Nanobody mutants against an antibiotic biosynthesis monooxygenase

The target is an antibiotic biosynthesis monooxygenase from unclassified Nocardioides.

Target sequence: MLVVNRFRVSEHDVASFRARVEEAHALLAACAGYVEGTVGRNVDQPDLWLLTTRWANVGSYRRALSSYDVKLGAWELLGTALDEPSAYEVVEPGGELNEPLARET

Starting nanobody, numbered sequentially along the chain: QLQLVESGGGLVQAGGSMRLSCAASGTIELYVMGWHRQAPGKQRELVAKILFVLPSYDDSVKGRFTISRDNTKNTVYLQMNSLKVEDTAVYYCAAEDLGTREYQYWGQGTQVTVSS

Every structure and outcome here is computed, and none is measured.

The mutation L51S replaces a leucine in the nanobody's CDR2 that rests against target G79. In which direction does it shift predicted affinity? Sharply downward. The model cannot place this mutant on the target with confidence. A small polar serine probably cannot supply the nonpolar cover that leucine gives the glycine. The starting sequence remains the working design, against which each mutant is compared.

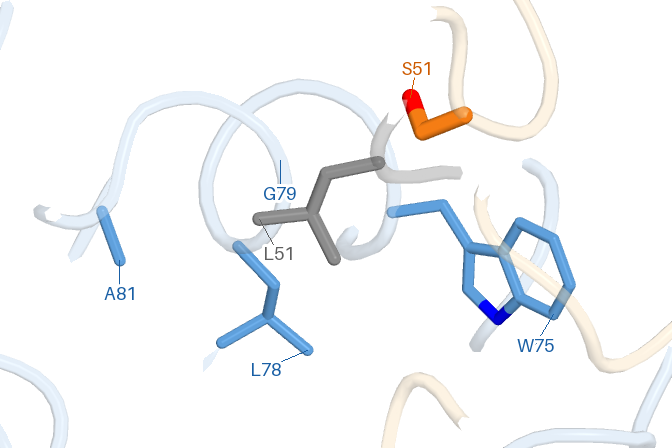
L51S beside target W75, L78, G79 and A81, with the old side chain gray, the new one orange and target residues blue. Each close-up shows one of several predicted models, with close polar atoms joined by dashes; a bond that most other predictions lack is treated as absent in the text.

In CDR1, L30I changes a leucine that lies against target R62 and L65. Is binding preserved? No, it is predicted to fall, and the leucine stays. There is no reliable bound arrangement to inspect. The two residues are isomers, so shape is the likely issue: isoleucine branches closer to the backbone.

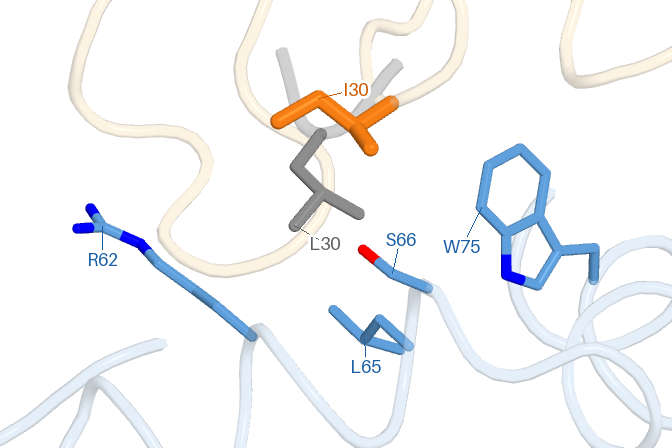
L30I near target R62, L65, S66 and W75.

G99L adds a side chain in CDR3, where glycine only grazes target M1, Y61 and A87. Does it make the nanobody stickier? Yes, stickier by prediction. The leucine settles against target Y61, R62 and A87, probably filling space that glycine leaves empty. Elsewhere, binder E29 gains packing against target K71, and binder Y103 loses it against target L101. G99L joins the working design.

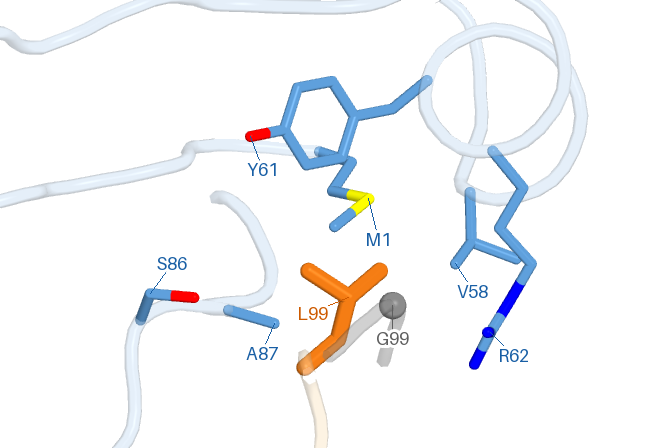
G99L among target M1, Y61, R62, S86 and A87.

K49N replaces the CDR2 lysine that forms a salt bridge with target D83. Could you say whether this is a favourable change? No, the prediction is unfavourable, so K49 is kept. Asparagine makes no lasting contact with the target, and binder E29 and V53 lose their packing against target K71 and W75, respectively. A shorter, neutral side chain seems unable to replace the charge pair.

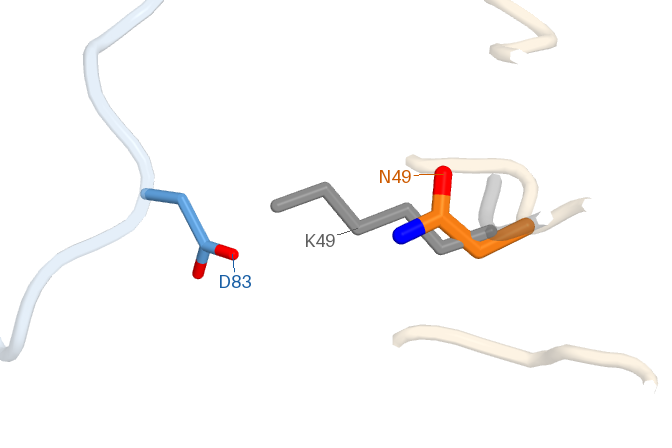
K49N opposite target D83.

F52I removes a CDR2 aromatic ring that touches target L65, W75, L78 and G79. Which way does affinity move? Far downward in the prediction, and the working design keeps F52. No dependable complex emerges. Isoleucine is also hydrophobic, but it probably lacks the breadth to span this nonpolar patch.

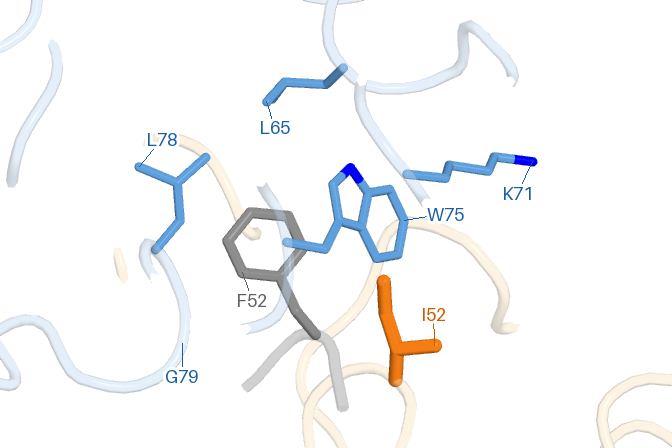
F52I facing target L65, W75, L78 and G79.

L54P alters the CDR2 leucine lying across target E76, G79 and T80. Does binding survive intact? No, predicted binding is greatly reduced, and the mutant is set aside. Proline holds no consistent contact, and packing is lost between binder E29 and target K71, binder L51 and target G79, and binder F52 and target L65. Its constrained backbone may distort the loop and disturb the wider fit.

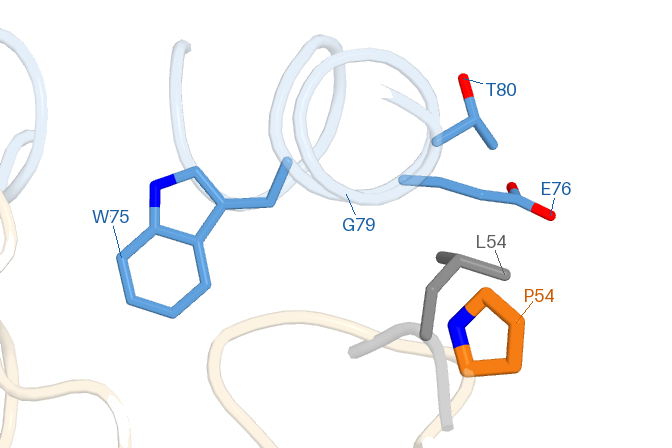
L54P alongside target W75, E76, G79 and T80.

E29V+L99H changes two loops at once. Binder E29, in CDR1, leans on target K71 and W75 and forms a salt bridge with that lysine, while binder L99 meets target Y61, R62 and A87. Is this mutant stickier? No, it is predicted to be much less sticky, and neither mutation is kept. Its position on the target is uncertain. Losing the salt bridge could hurt, as could a more polar residue at 99, but the two effects cannot be separated.

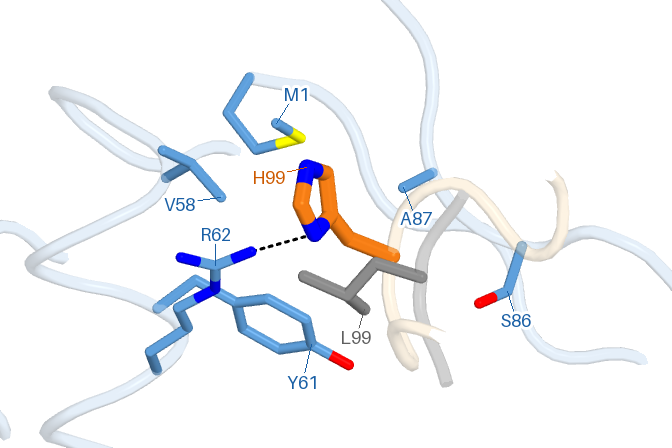
L99H near target Y61, R62, S86 and A87.

E29T+L30H replaces the same glutamate, the partner of target K71 and W75, along with the binder leucine that touches target R62 and L65. Would you call this pair favourable? No, it is computed to be strongly unfavourable, and the working design stands. Both new residues hydrogen bond to target S66. The threonine touches target W75, and the histidine lies against target R62 and hydrogen bonds to its backbone. However, the salt bridge to target K71 is gone, and binder L99 loses its packing with target R62. The added hydrogen bonds apparently do not repay the lost charge pairing and nonpolar contact.

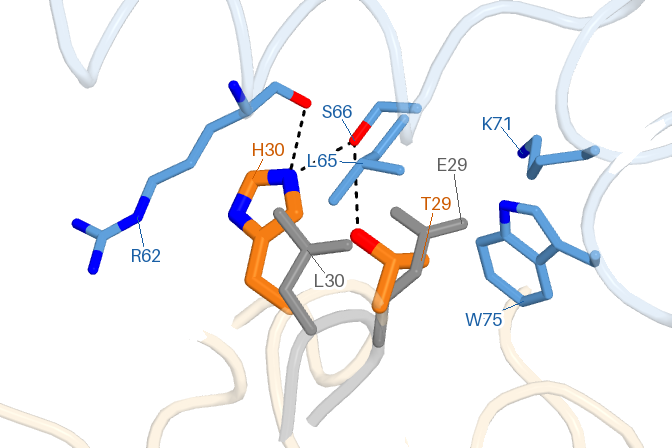
E29T+L30H with target R62, L65, S66, K71 and W75.

L99W puts a large aromatic in place of the leucine that contacts target Y61, R62 and A87. In which direction does affinity go? Downward; it is expected to drop, so L99 remains. Tryptophan keeps those partners, reaches target L65 and makes a backbone hydrogen bond with target S86, while binder Y103 gains contact with target R103. Yet binder E29 and V53 stop packing against target K71 and W75, respectively. The extra bulk may nudge the nanobody out of its better fit.

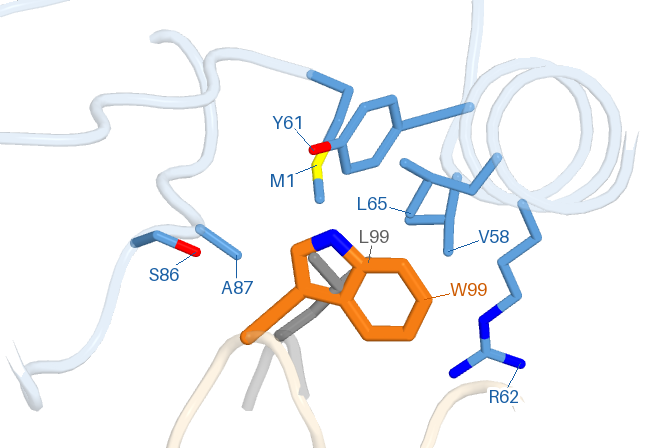
L99W among target Y61, R62, L65, S86 and A87.

L54V shortens the side chain that covers target E76, G79 and T80. Is binding preserved? Preserved and improved, according to the prediction. Valine touches the same residues. Binder E29 gains a hydrogen bond to target S66 while losing its packing against target K71, and binder F52 loses contact with target G79. These changes give no clear explanation, though a compact residue may sit more comfortably on this helix. L54V is carried forward with G99L.

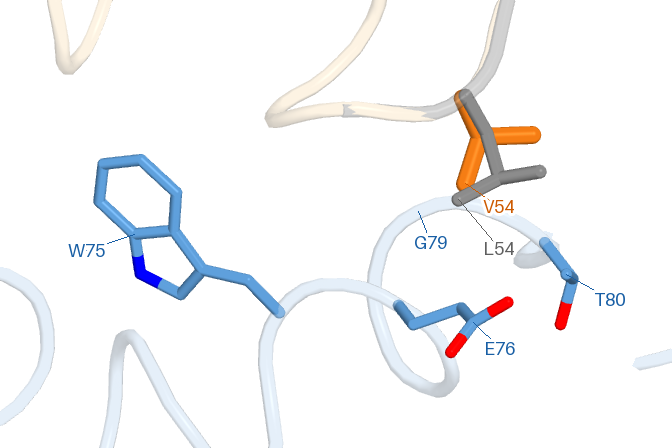
L54V against target W75, E76, G79 and T80.

V54D swaps that valine, in contact with target E76, G79 and T80, for an acid of similar size. Does the nanobody become stickier? No, far less sticky in the model, and valine stays. Aspartate retains only the contact with target G79. Its charge is probably costly to bury and may be repelled by target E76.

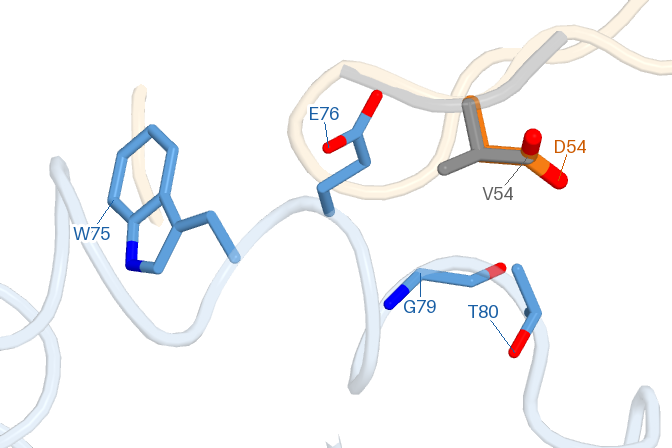
V54D beside target W75, E76, G79 and T80.

L30V trims the CDR1 leucine that rests on target R62 and L65. Could you say whether this change helps? No, it is unfavourable for predicted binding and is dropped. Valine merely brushes target R62 and S66. Binder F52 regains target G79, but binder E29 loses its hydrogen bond to target S66, and binder E96 comes near the like charge of target D83. Together with L30I, this suggests that the site suits leucine's reach and branching pattern.

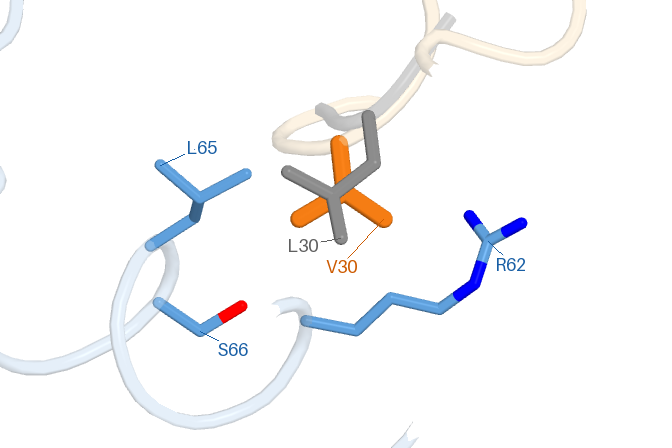
L30V near target R62, L65 and S66.

L98V+Y103I changes two lightly engaged CDR3 residues: binder L98 skims target L65 and S86, and binder Y103 skims target A102. Which way does affinity shift? Upward; it is predicted to rise. The valine only grazes target R62, L65 and S86, the isoleucine has no persistent partner, and binder E96 moves close to the similarly charged target D83. The contacts do not explain the gain, and neither mutation can be credited alone. Both enter the working design.

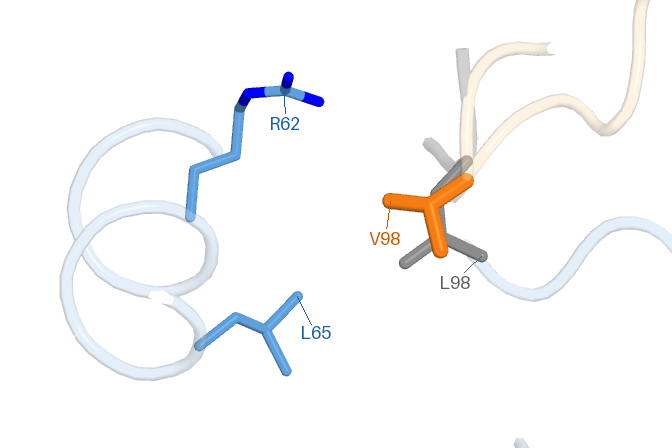
L98V next to target R62 and L65.

V54L+L99Y replaces the valine on target E76, G79 and T80, and the leucine on target Y61, R62 and A87, whose backbone now hydrogen bonds to that of target S86. Does binding hold up? No, it is predicted to fall steeply, and the pair is discarded. All those contacts persist, and tyrosine adds packing with target L65 and a hydrogen bond to target R62, so the contacts alone do not account for the loss. Both mutations may contribute, since leucine at 54 trails valine and another large aromatic at 99 trails leucine.

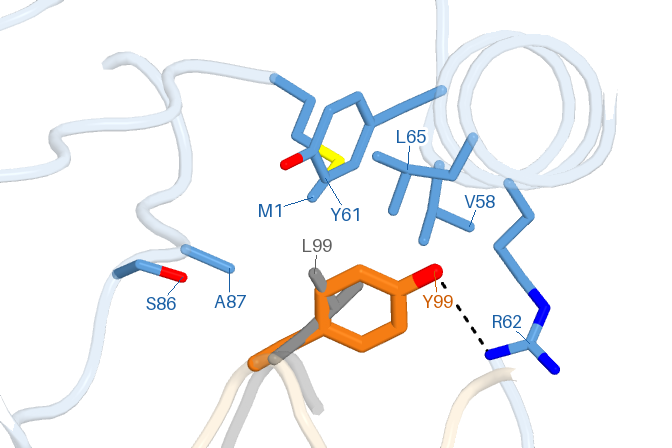
L99Y among target Y61, R62, L65, S86 and A87.

F52R puts a charged residue where the binder's ring meets target L65, W75 and L78. Is the result stickier? No, it is modelled as much less sticky, and F52 is retained. The prediction settles on no trustworthy complex. As with isoleucine, the broad nonpolar ring is gone, and burying a charge here probably carries its own cost.

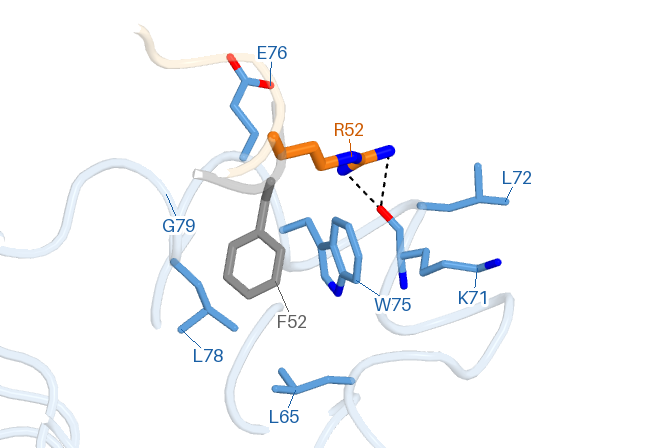
F52R facing target L65, K71, W75 and L78.

L51F enlarges the CDR2 leucine that sits over target G79. Would you judge this favourable? It is neutral, with predicted binding about the same, so the working design keeps L51. Phenylalanine covers the same glycine. Set beside L51S, this suggests that a sizeable hydrophobic group matters here more than its exact shape.

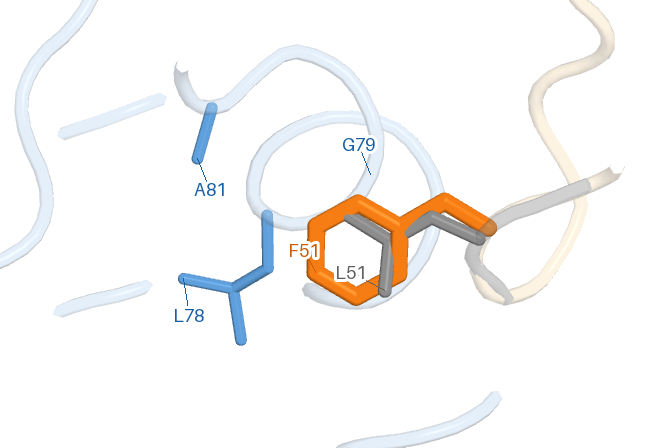
L51F beside target L78, G79 and A81.

The best design overall carries L54V+L98V+G99L+Y103I. It has a confidently modelled interface and is predicted to bind far better than the start.

Final sequence: QLQLVESGGGLVQAGGSMRLSCAASGTIELYVMGWHRQAPGKQRELVAKILFVVPSYDDSVKGRFTISRDNTKNTVYLQMNSLKVEDTAVYYCAAEDVLTREIQYWGQGTQVTVSS

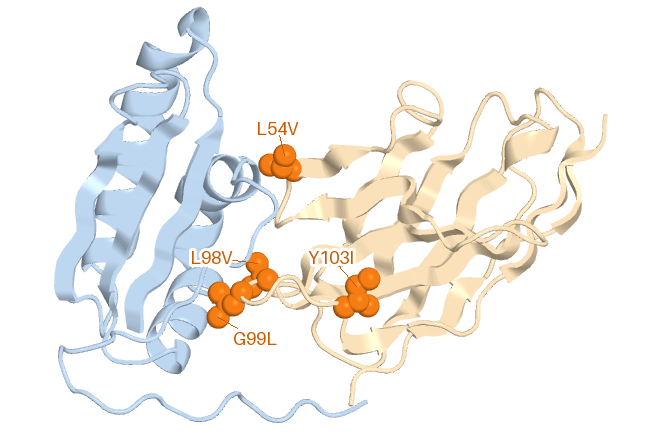
The whole final complex, with the target pale blue, the binder pale orange and side chains that differ from the start as orange spheres.

What, then, does this target want from a binder? The predictions favour well-fitted hydrophobic side chains along its helices. On the binder, that means phenylalanine at 52 for target L65, W75 and L78, leucine at 30 for target R62 and L65, and leucine at 99 for target Y61, R62 and the loop residue A87. Binder position 51 accepts leucine or phenylalanine over target G79, and valine is the best residue tried at 54. Binder V98 and I103 are favoured as a pair, for reasons that remain unclear.

Complementary charges accompany this packing. The predictions favour keeping binder K49 opposite target D83, and probably binder E29 opposite target K71, although that glutamate is never changed alone. The final model also pairs binder D97, R101 and E102 with target R62, D83 and R103, respectively, but no mutant tests those binder positions.

The predictions disfavour a small polar residue at binder position 51, loss of the ring at 52, proline or an acid at 54, branching next to the backbone at 30, and either glycine or a bulky aromatic at 99. They also caution against adding contacts for their own sake, since several mutants gain hydrogen bonds and still lose predicted affinity.